The target was 3-dehydroquinate dehydratase from Faecalibaculum.

Target sequence: MITIVPLFVDDTETFQSAFEEAVHSRCDWIELRLDRALNDLDPFRLLEILAVLDPGDKRLLYTIRTDREGGEISLTDTEYKELVRHLCRLNGLVDVELSRLDHEEPLASFSNPEQTVLSFHDFDQTPADLDVIWHAMETHHPLVQKLAIMPRDKQDVDRLLESCRQHRTESRKIAIAMGEQGTVSRLWGDAWDSFAAFCTLSQSSAPGQLSLEEWLVKRTGKNGPSDGTNC

Starting nanobody, numbered sequentially along the chain: QVQLVESGGGLVQAGGSLRLSCAASGFTGIPDSMAWYRQAPGKEREWVAAIFGDGAFIKYADSVKGRFTISRDNAKNTVYLQMNSLKPEDTAVYYCYVLDTGSYWGQGTQVTVSA

Predicted structure:
């Protein structure tokens, strides 16, 4: 199971220091959140910042998280897709929101599926039919399918993880139950074929998110879902 | 050989209007992303407006929103900046910028806004 560290991009030394810390950390991927920068910076300055980043051995994931799915920028579909086309020219992976796709505008029309993390987020609840969401993502054949939900109870967490395990695809999958009730999905998601966890470097940026150090300690401490406490 | 040629600068009274043009040549096809920047005396060059694709994404600096309009004519490979309600603080050299296979700058056109 790999780890991904999200960072908000801006034109400050604070961002530059956080990026250097992430490059020298034990994370596998660095997610670059662009939604604040797209509001605050000229778009050519943003592209220049991204183009000169040296991730070392880390993989970059460029994410425009829009207000449809808990982010900080409002974009029309036309604006969103144009920006994604530019990000696809960079050396990294690109997040694409599932809500931007339909029969007339498939993923391949504005992104490269082989570099795409196709994502869906529900910050309010766990959708009633998770298999419909997984299958909608599958029709686009992305590199990664990411499904994040807010569980109301443990049954919601179980529904998410089981839906991930049962979903047959050549894509890699990420299944996240957000909040404190979803911790098993973040630590042990690979038991259900979820391949990655999002971790912070020093402080949590979302409910139930672990620091990278805390995640590594809990993974290596042999505290699996049933470790030593199995009834 | 890539060339960017700005025109339309000049002297104008506050509240007036000017239209800047930038003719782009030497690109293979239509330049993907075009912008205007400006530099006042003793200041750093600042971004003014950007246009991506055929107008799919347009953004303005806060200081010019509602007064300036960026547009392009792909048949002429030309980007425009319509500047209305001009203020003395808009006085600067205005530069055309194109992002394509690399970064390309024009030589600039002077805009002077008198009180």
């Amino acid at each position: 199971m790999i780890t991904i560290v999200p960072l908000f991009v801006d034109d400050t030394e604070t961002f530059q220091s956080a990026f250097e810390e992430a490059v020298h950390s034990r994370c596998d991927w660095i997610e670059l959140r662009l939604d604040r920068a797209l509001n605050d910076l000229d778009p050519f300055r943003l592209l220049e910042i991204l183009a000169v980043l040296d991730p070392g051995d880390k993989r970059l994931l460029y994410t425009i998280r829009t207000d449809r799915e808990g982010g900080e920028i409002s974009l029309t579909d036309t604006e969103y897709k144009e920006l994604v086309r530019h990000l696809c020219r960079l050396n990294g992976l690109v997040d694409v929101e599932l809500s931007r796709l339909d029969h007339e505008e498939p993923l391949a029309s504005f992104s490269n599926p082989e570099q795409t993390v196709l994502s869906f987020h529900d910050f309010d609840q766990t959708p009633a039919d998770l298999d419909v969401i997984w299958h909608a993502m599958e029709t686009h054949h992305p590199l990664v399918q990411k499904l994040a939900i807010m569980p109301r109870d443990k049954q919601d967490v179980d529904r998410l993880l089981e839906s991930c395990r049962q979903h047959r695809t050549e894509s890699r999958k990420i299944a996240i139950a957000m909040g404190e009730q979803g911790t098993v999905s973040r630590l042990w998601g690979d038991a259900w074929d979820s391949f990655a966890a999002f971790c912070t470097l020093s402080q949590s940026s979302a409910p139930g998110q672990l620091s990278l150090e805390e995640w590594l300690v809990k993974r290596t401490g042999k505290n699996g879902p049933s470790d030593g406490t199995n009834c | 050989q890539v060339q960017l040629v700005e025109s339309g600068g000049g002297l104008v009274q506050a509240g007036g209007s000017l239209r800047l043009s930038c003719a782009a040549s030497g690109f293979t096809g239509i330049p993907d992303s075009m912008a205007w920047y400006r530099q006042a005396p003793g200041k750093e060059r600042e971004w003014v407006a950007a246009i991506f694709g055929d107008g799919a994404f347009i953004k303005y600096a806060d200081s010019v929103k509602g007064r300036f309009t960026i547009s392009r004519d792909n048949a002429k490979n030309t980007v425009y900046l319509q500047m209305n309600s001009l203020k003395p603080e808009d006085t600067a050299v205005y530069y055309c910028y194109v992002l394509d296979t690399g970064s390309y700058w024009g030589q600039g056109t002077q805009v002077t806004v008198s009180a």

All structures and outcomes reported here were computational predictions, and no affinity was measured.

## Variant 1: M34F, A56G

The M34F/A56G variant was predicted to bind the target more tightly than the starting design. In CDR2, A56 had packed against target E82, whereas G56 only grazed target T78, E79 and E82. In CDR1, residue 34 had marginal contact with target F44 both before and after. Glycine may have eased the loop's fit against the helix, but the contacts did not clearly explain the gain. Both mutations were carried forward.

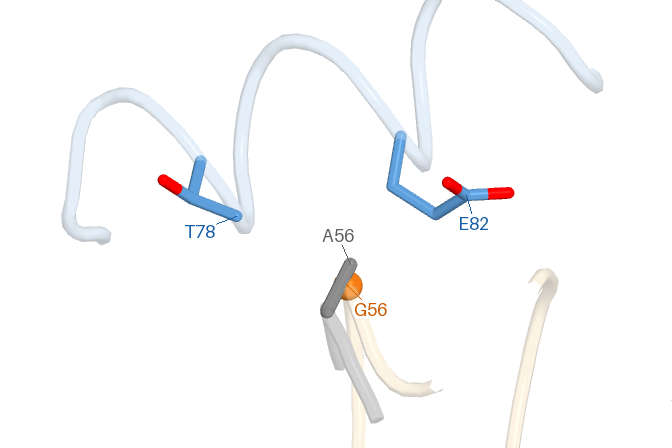
A56G near target T78 and E82, with the old side chain in gray, the new in orange and target residues in blue. Dashes in these pictures mark polar contacts in a single prediction; the description keeps to bonds found in a majority of the models.

## Variant 2: F52L, G53S, S103T

F52L, G53S and S103T made for a far worse predicted binder than the best design so far. In CDR2, F52 had rested against target P43, F44, L47 and H86, and the G53 backbone had hydrogen-bonded to target E82. S103 in CDR3 had only brushed target E48. The variant could not be placed reliably, possibly because it lost aromatic packing or crowded the loop.

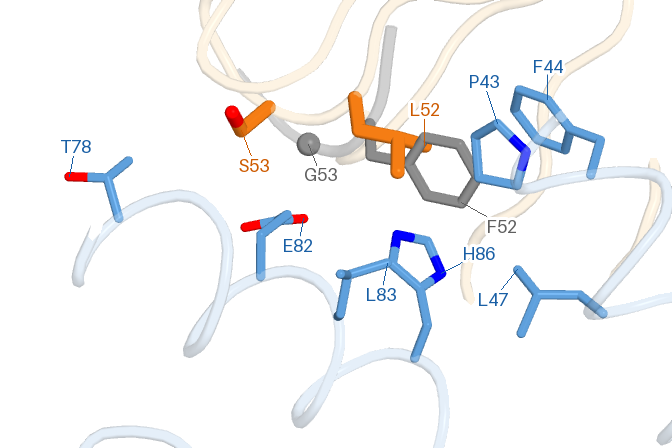
F52L and G53S with target P43, F44, L47, E82 and H86.

## Variant 3: F52S, Y97F

F52S with Y97F greatly weakened predicted affinity, leaving no dependable binding pose. Serine was probably too small and polar to replace F52 against target P43, F44, L47 and H86. In CDR3, Y97 had packed against target F44 and hydrogen-bonded to target E48, and phenylalanine lacked the hydroxyl for such a bond.

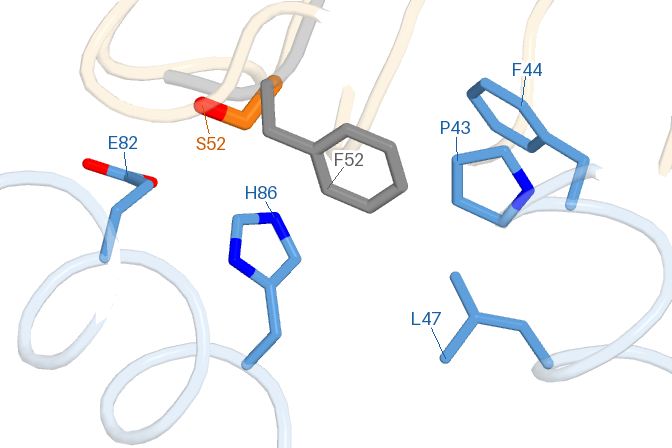
F52S overlaid on the earlier pose, beside target P43, F44, L47 and H86.

## Variant 4: D32W, F52N

D32W and F52N made the nanobody bind far worse in the model, and its position became uncertain. Although close to the like-charged target E82, D32 in CDR1 had formed a salt bridge with target R89 and a hydrogen bond with target H86. Tryptophan removed that charge, while asparagine put a polar amide where F52 had covered a largely nonpolar surface. Either change could have been responsible.

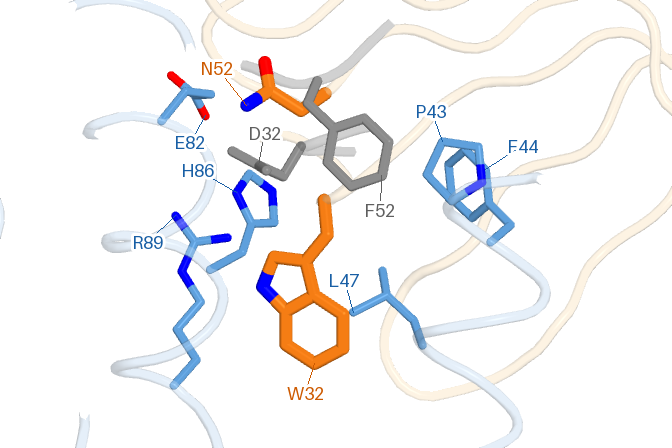
D32W and F52N overlaid on the earlier pose, near target F44, E82, H86 and R89.

## Variant 5: F34Y, G56S

The computed effect of F34Y with G56S was a much weaker interaction, without a credible pose. Binder F34 had only skimmed target F44, and G56 had lain lightly against target T78, E79 and E82. These slight contacts did not explain the loss, though the added hydroxyl groups may have disturbed the nanobody's own conformation.

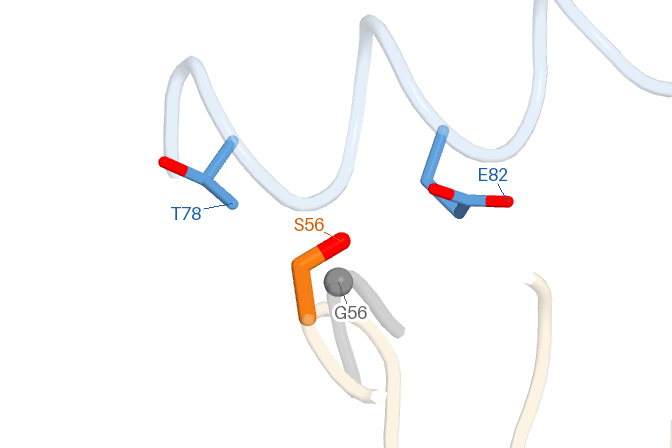
G56S overlaid on the earlier pose, next to target T78 and E82.

## Variant 6: G53D, G56T

The G53D/G56T complex was predicted to be far less tight than that of the best design so far, and its geometry was unresolved. Binder G53 had hydrogen-bonded through its backbone to target E82, so aspartate there risked charge repulsion. Replacing both glycines may also have restricted the shape of CDR2.

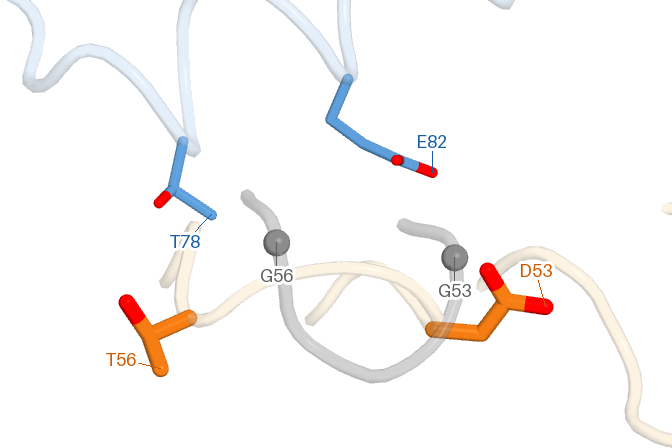
G53D and G56T with target T78 and E82.

## Variant 7: S33K, D54E, F57Y

Against the target, S33K, D54E and F57Y made for a far better predicted binder. In CDR1, S33 had packed against target F44 and hydrogen-bonded to target H86. K33 kept these contacts and added packing against target L47 and H86, suggesting that its long aliphatic stem made up for bringing a positive charge near target R89.

In CDR2, Y57 retained the contacts of F57 with target P43, E79, E82 and L83, and residue 54 had no persistent contact in either form. Elsewhere, binder F52 gained contact with target L83, and binder Y37 lost a hydrogen bond to target D42. No mutation's contribution was isolated, and all three were carried forward into the new best design so far.

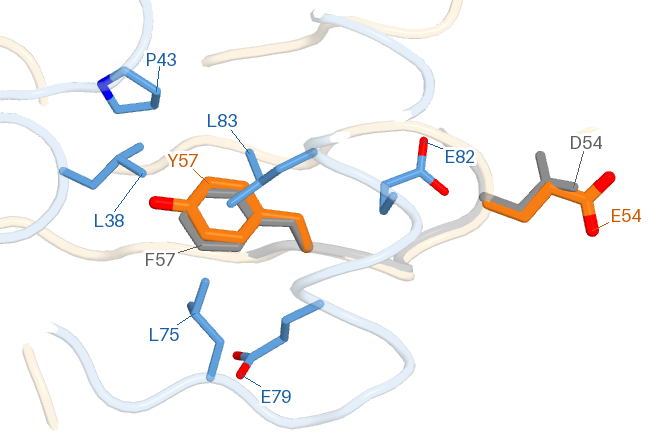
F57Y and D54E with target P43, E79, E82 and L83.

## Variant 8: A50I, G56Y, K59M

The CDR2 mutations A50I, G56Y and K59M sharply lowered predicted affinity relative to variant 7 and gave no trustworthy pose. K59 had hydrogen-bonded to the backbone of target L38, N39 and L41, which a methionine side chain could not do. Added bulk may also have caused crowding, both at position 56 and where A50 had fitted against target P43 and F44.

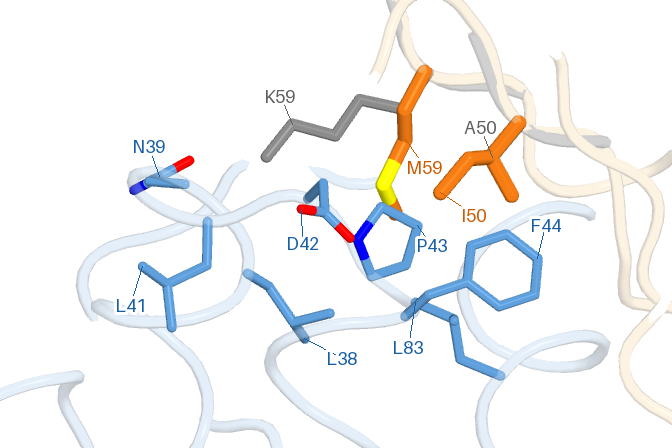
K59M and A50I overlaid on the earlier pose, near target L38, N39, L41, P43 and F44.

## Variant 9: D32E, K59L

With D32E and K59L, the nanobody was expected to bind far worse and could not be positioned with confidence. Leucine lacked the amino group through which K59 had engaged the backbone of target L38, N39 and L41. Glutamate preserved the charge of D32, although its extra length may have fitted less well against target H86 and R89.

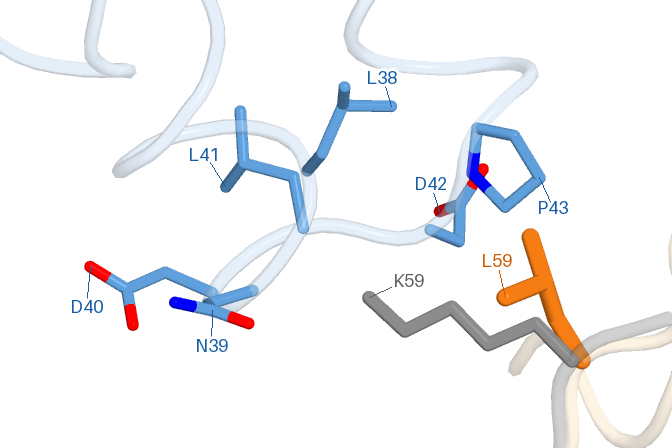
K59L overlaid on the earlier pose, beside target L38, N39 and L41.

## Variant 10: F34L, L99K

F34L and L99K greatly weakened the modelled interaction. In CDR3, L99 had packed against target F44 and L47. The variant adopted a different pose, in which K99 formed a salt bridge with target D28, touched target I2 and hydrogen-bonded to the backbone of target M1. Binder L34 made no lasting contact. The original hydrophobic patch probably accommodated a charge at position 99 poorly.

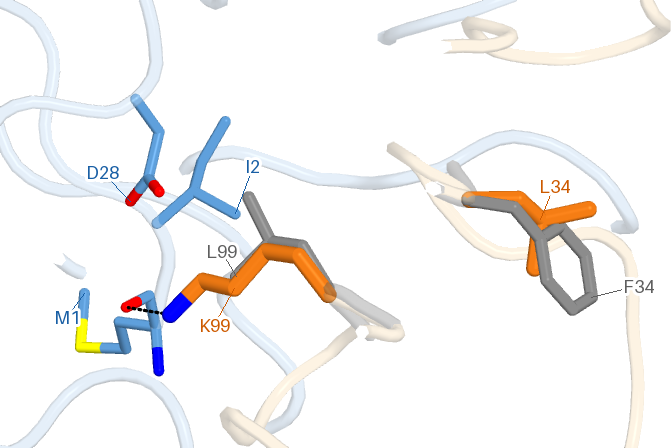
L99K and F34L with target M1, I2 and D28, the earlier binder overlaid on the variant's pose.

## Variant 11: K59Y, L99I

The K59Y/L99I variant was predicted to bind far less tightly than the best design so far, with no reliable placement. Tyrosine was unlikely to reproduce the hydrogen bonds from K59 to the target backbone. Isoleucine kept position 99 hydrophobic, but its different branching may have altered the fit against target F44 and L47.

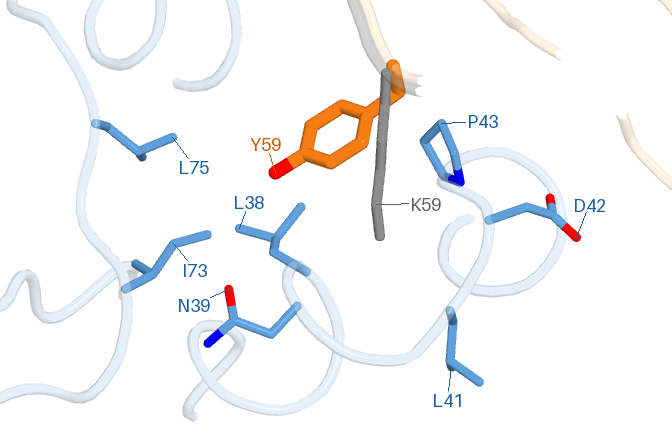
K59Y overlaid on the earlier pose, near target L38, N39, L41 and P43.

## Variant 12: K33D, G53Q, I58P

K33D, G53Q and I58P yielded a far poorer predicted binder whose pose was indeterminate. Aspartate lacked the reach of K33 across target F44, L47 and H86, and glutamine added bulk where G53 had bonded to target E82. I58 had scarcely contacted target E79, but proline there could have distorted the CDR2 backbone.

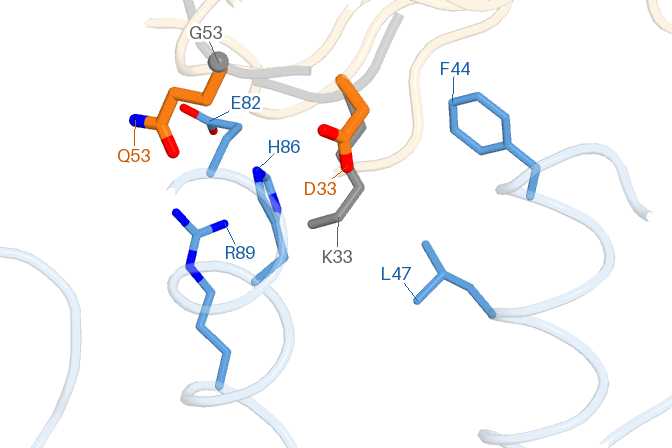
K33D and G53Q overlaid on the earlier pose, with target F44, L47, E82, H86 and R89.

## Variant 13: K33S, F52L, T101G

K33S, F52L and T101G greatly reduced computed affinity. S33 retained contact with target F44 and the hydrogen bond to target H86, but lost the lysine's packing against target L47 and H86. L52 no longer reached target L83, and binder G53 lost its hydrogen bond to target E82. Binder D32 exchanged packing against target H86 for a hydrogen bond, while CDR3 residue 101 had no stable contact before or after. Thinner packing at positions 33 and 52 was a plausible cause.

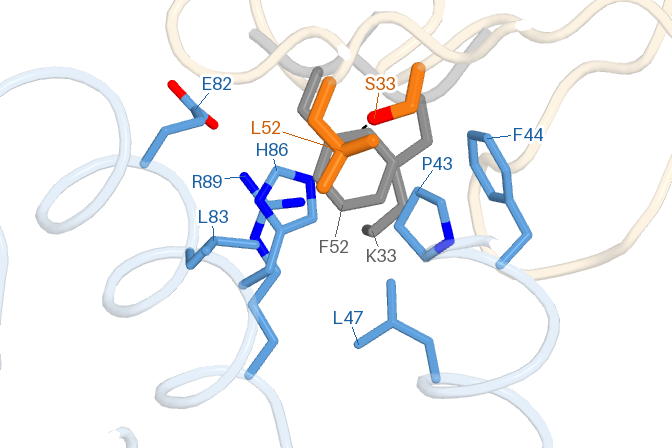
F52L and K33S with target P43, F44, L47, L83 and H86.

## Variant 14: A35S, Y97N

A35S and Y97N made the nanobody bind far worse in the prediction, and no convincing pose emerged. Both A35 in CDR1 and Y97 in CDR3 had lain against target F44. Their polar replacements were presumably poorer partners for its ring.

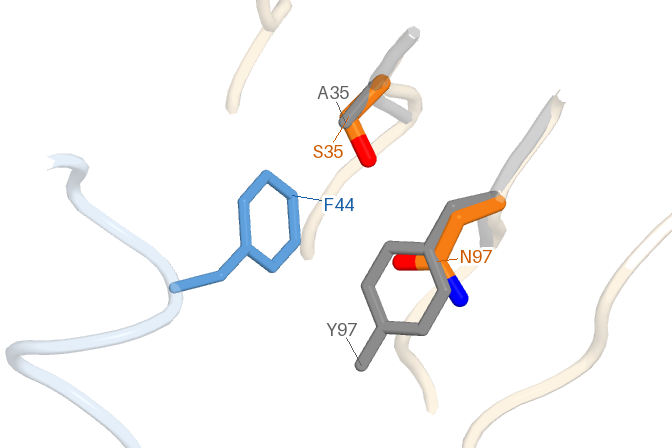
A35S and Y97N overlaid on the earlier pose, beside target F44.

## Variant 15: I30V, F52L, Y57F

The predicted effect of I30V, F52L and Y57F was a weaker interaction than in the best design so far. L52 kept contact with target F44 and H86 but lost target P43 and L83. F57 met the same target residues as Y57, and CDR1 residue 30 had no consistent contact in either form. The contacts pointed to reduced packing at position 52, although that mutation was not tested alone.

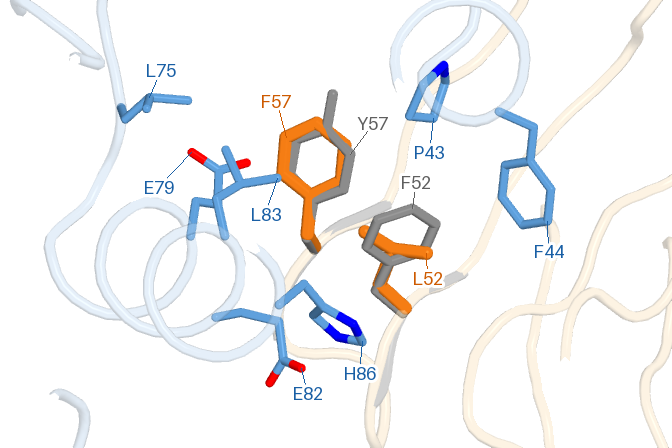
Y57F and F52L with target P43, F44, E79, E82, L83 and H86.

## Final design and target preferences

Variant 7 was the best design overall. It carried S33K, M34F, D54E, A56G and F57Y, had a confidently modelled interface, and was predicted to bind far better than the starting nanobody.

Final sequence: QVQLVESGGGLVQAGGSLRLSCAASGFTGIPDKFAWYRQAPGKEREWVAAIFGEGGYIKYADSVKGRFTISRDNAKNTVYLQMNSLKPEDTAVYYCYVLDTGSYWGQGTQVTVSA

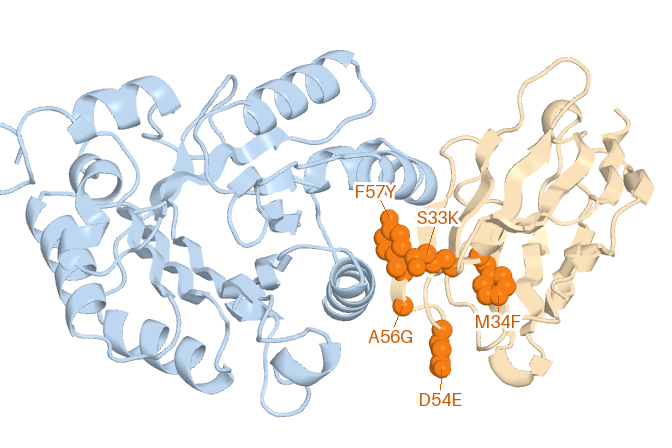
The final complex, with the target in pale blue, the binder in pale orange and side chains that differ from the start as orange spheres.

The predictions favored a binder that covered the nonpolar surface around target P43, F44 and L47. The binder did this with small side chains at A35 and A50, larger hydrophobic ones at F52, Y97 and L99, and a long lysine at 33 that also reached target H86. Framework W47 lay against target D42 and P43, and an aromatic ring at binder position 57 spanned target P43, E79, E82 and L83.

Around this core, the favored polar contacts ran from binder D32 to target R89, from the binder G53 backbone to target E82, and from binder K59 to the backbone of target L38, N39 and L41.

The predictions disfavored variants that replaced binder F52 or K59, shortened K33, added side chains at G53 or G56, or put small polar or charged residues at 35, 97 or 99. Because every variant combined mutations, these preferences for individual positions remained inferences.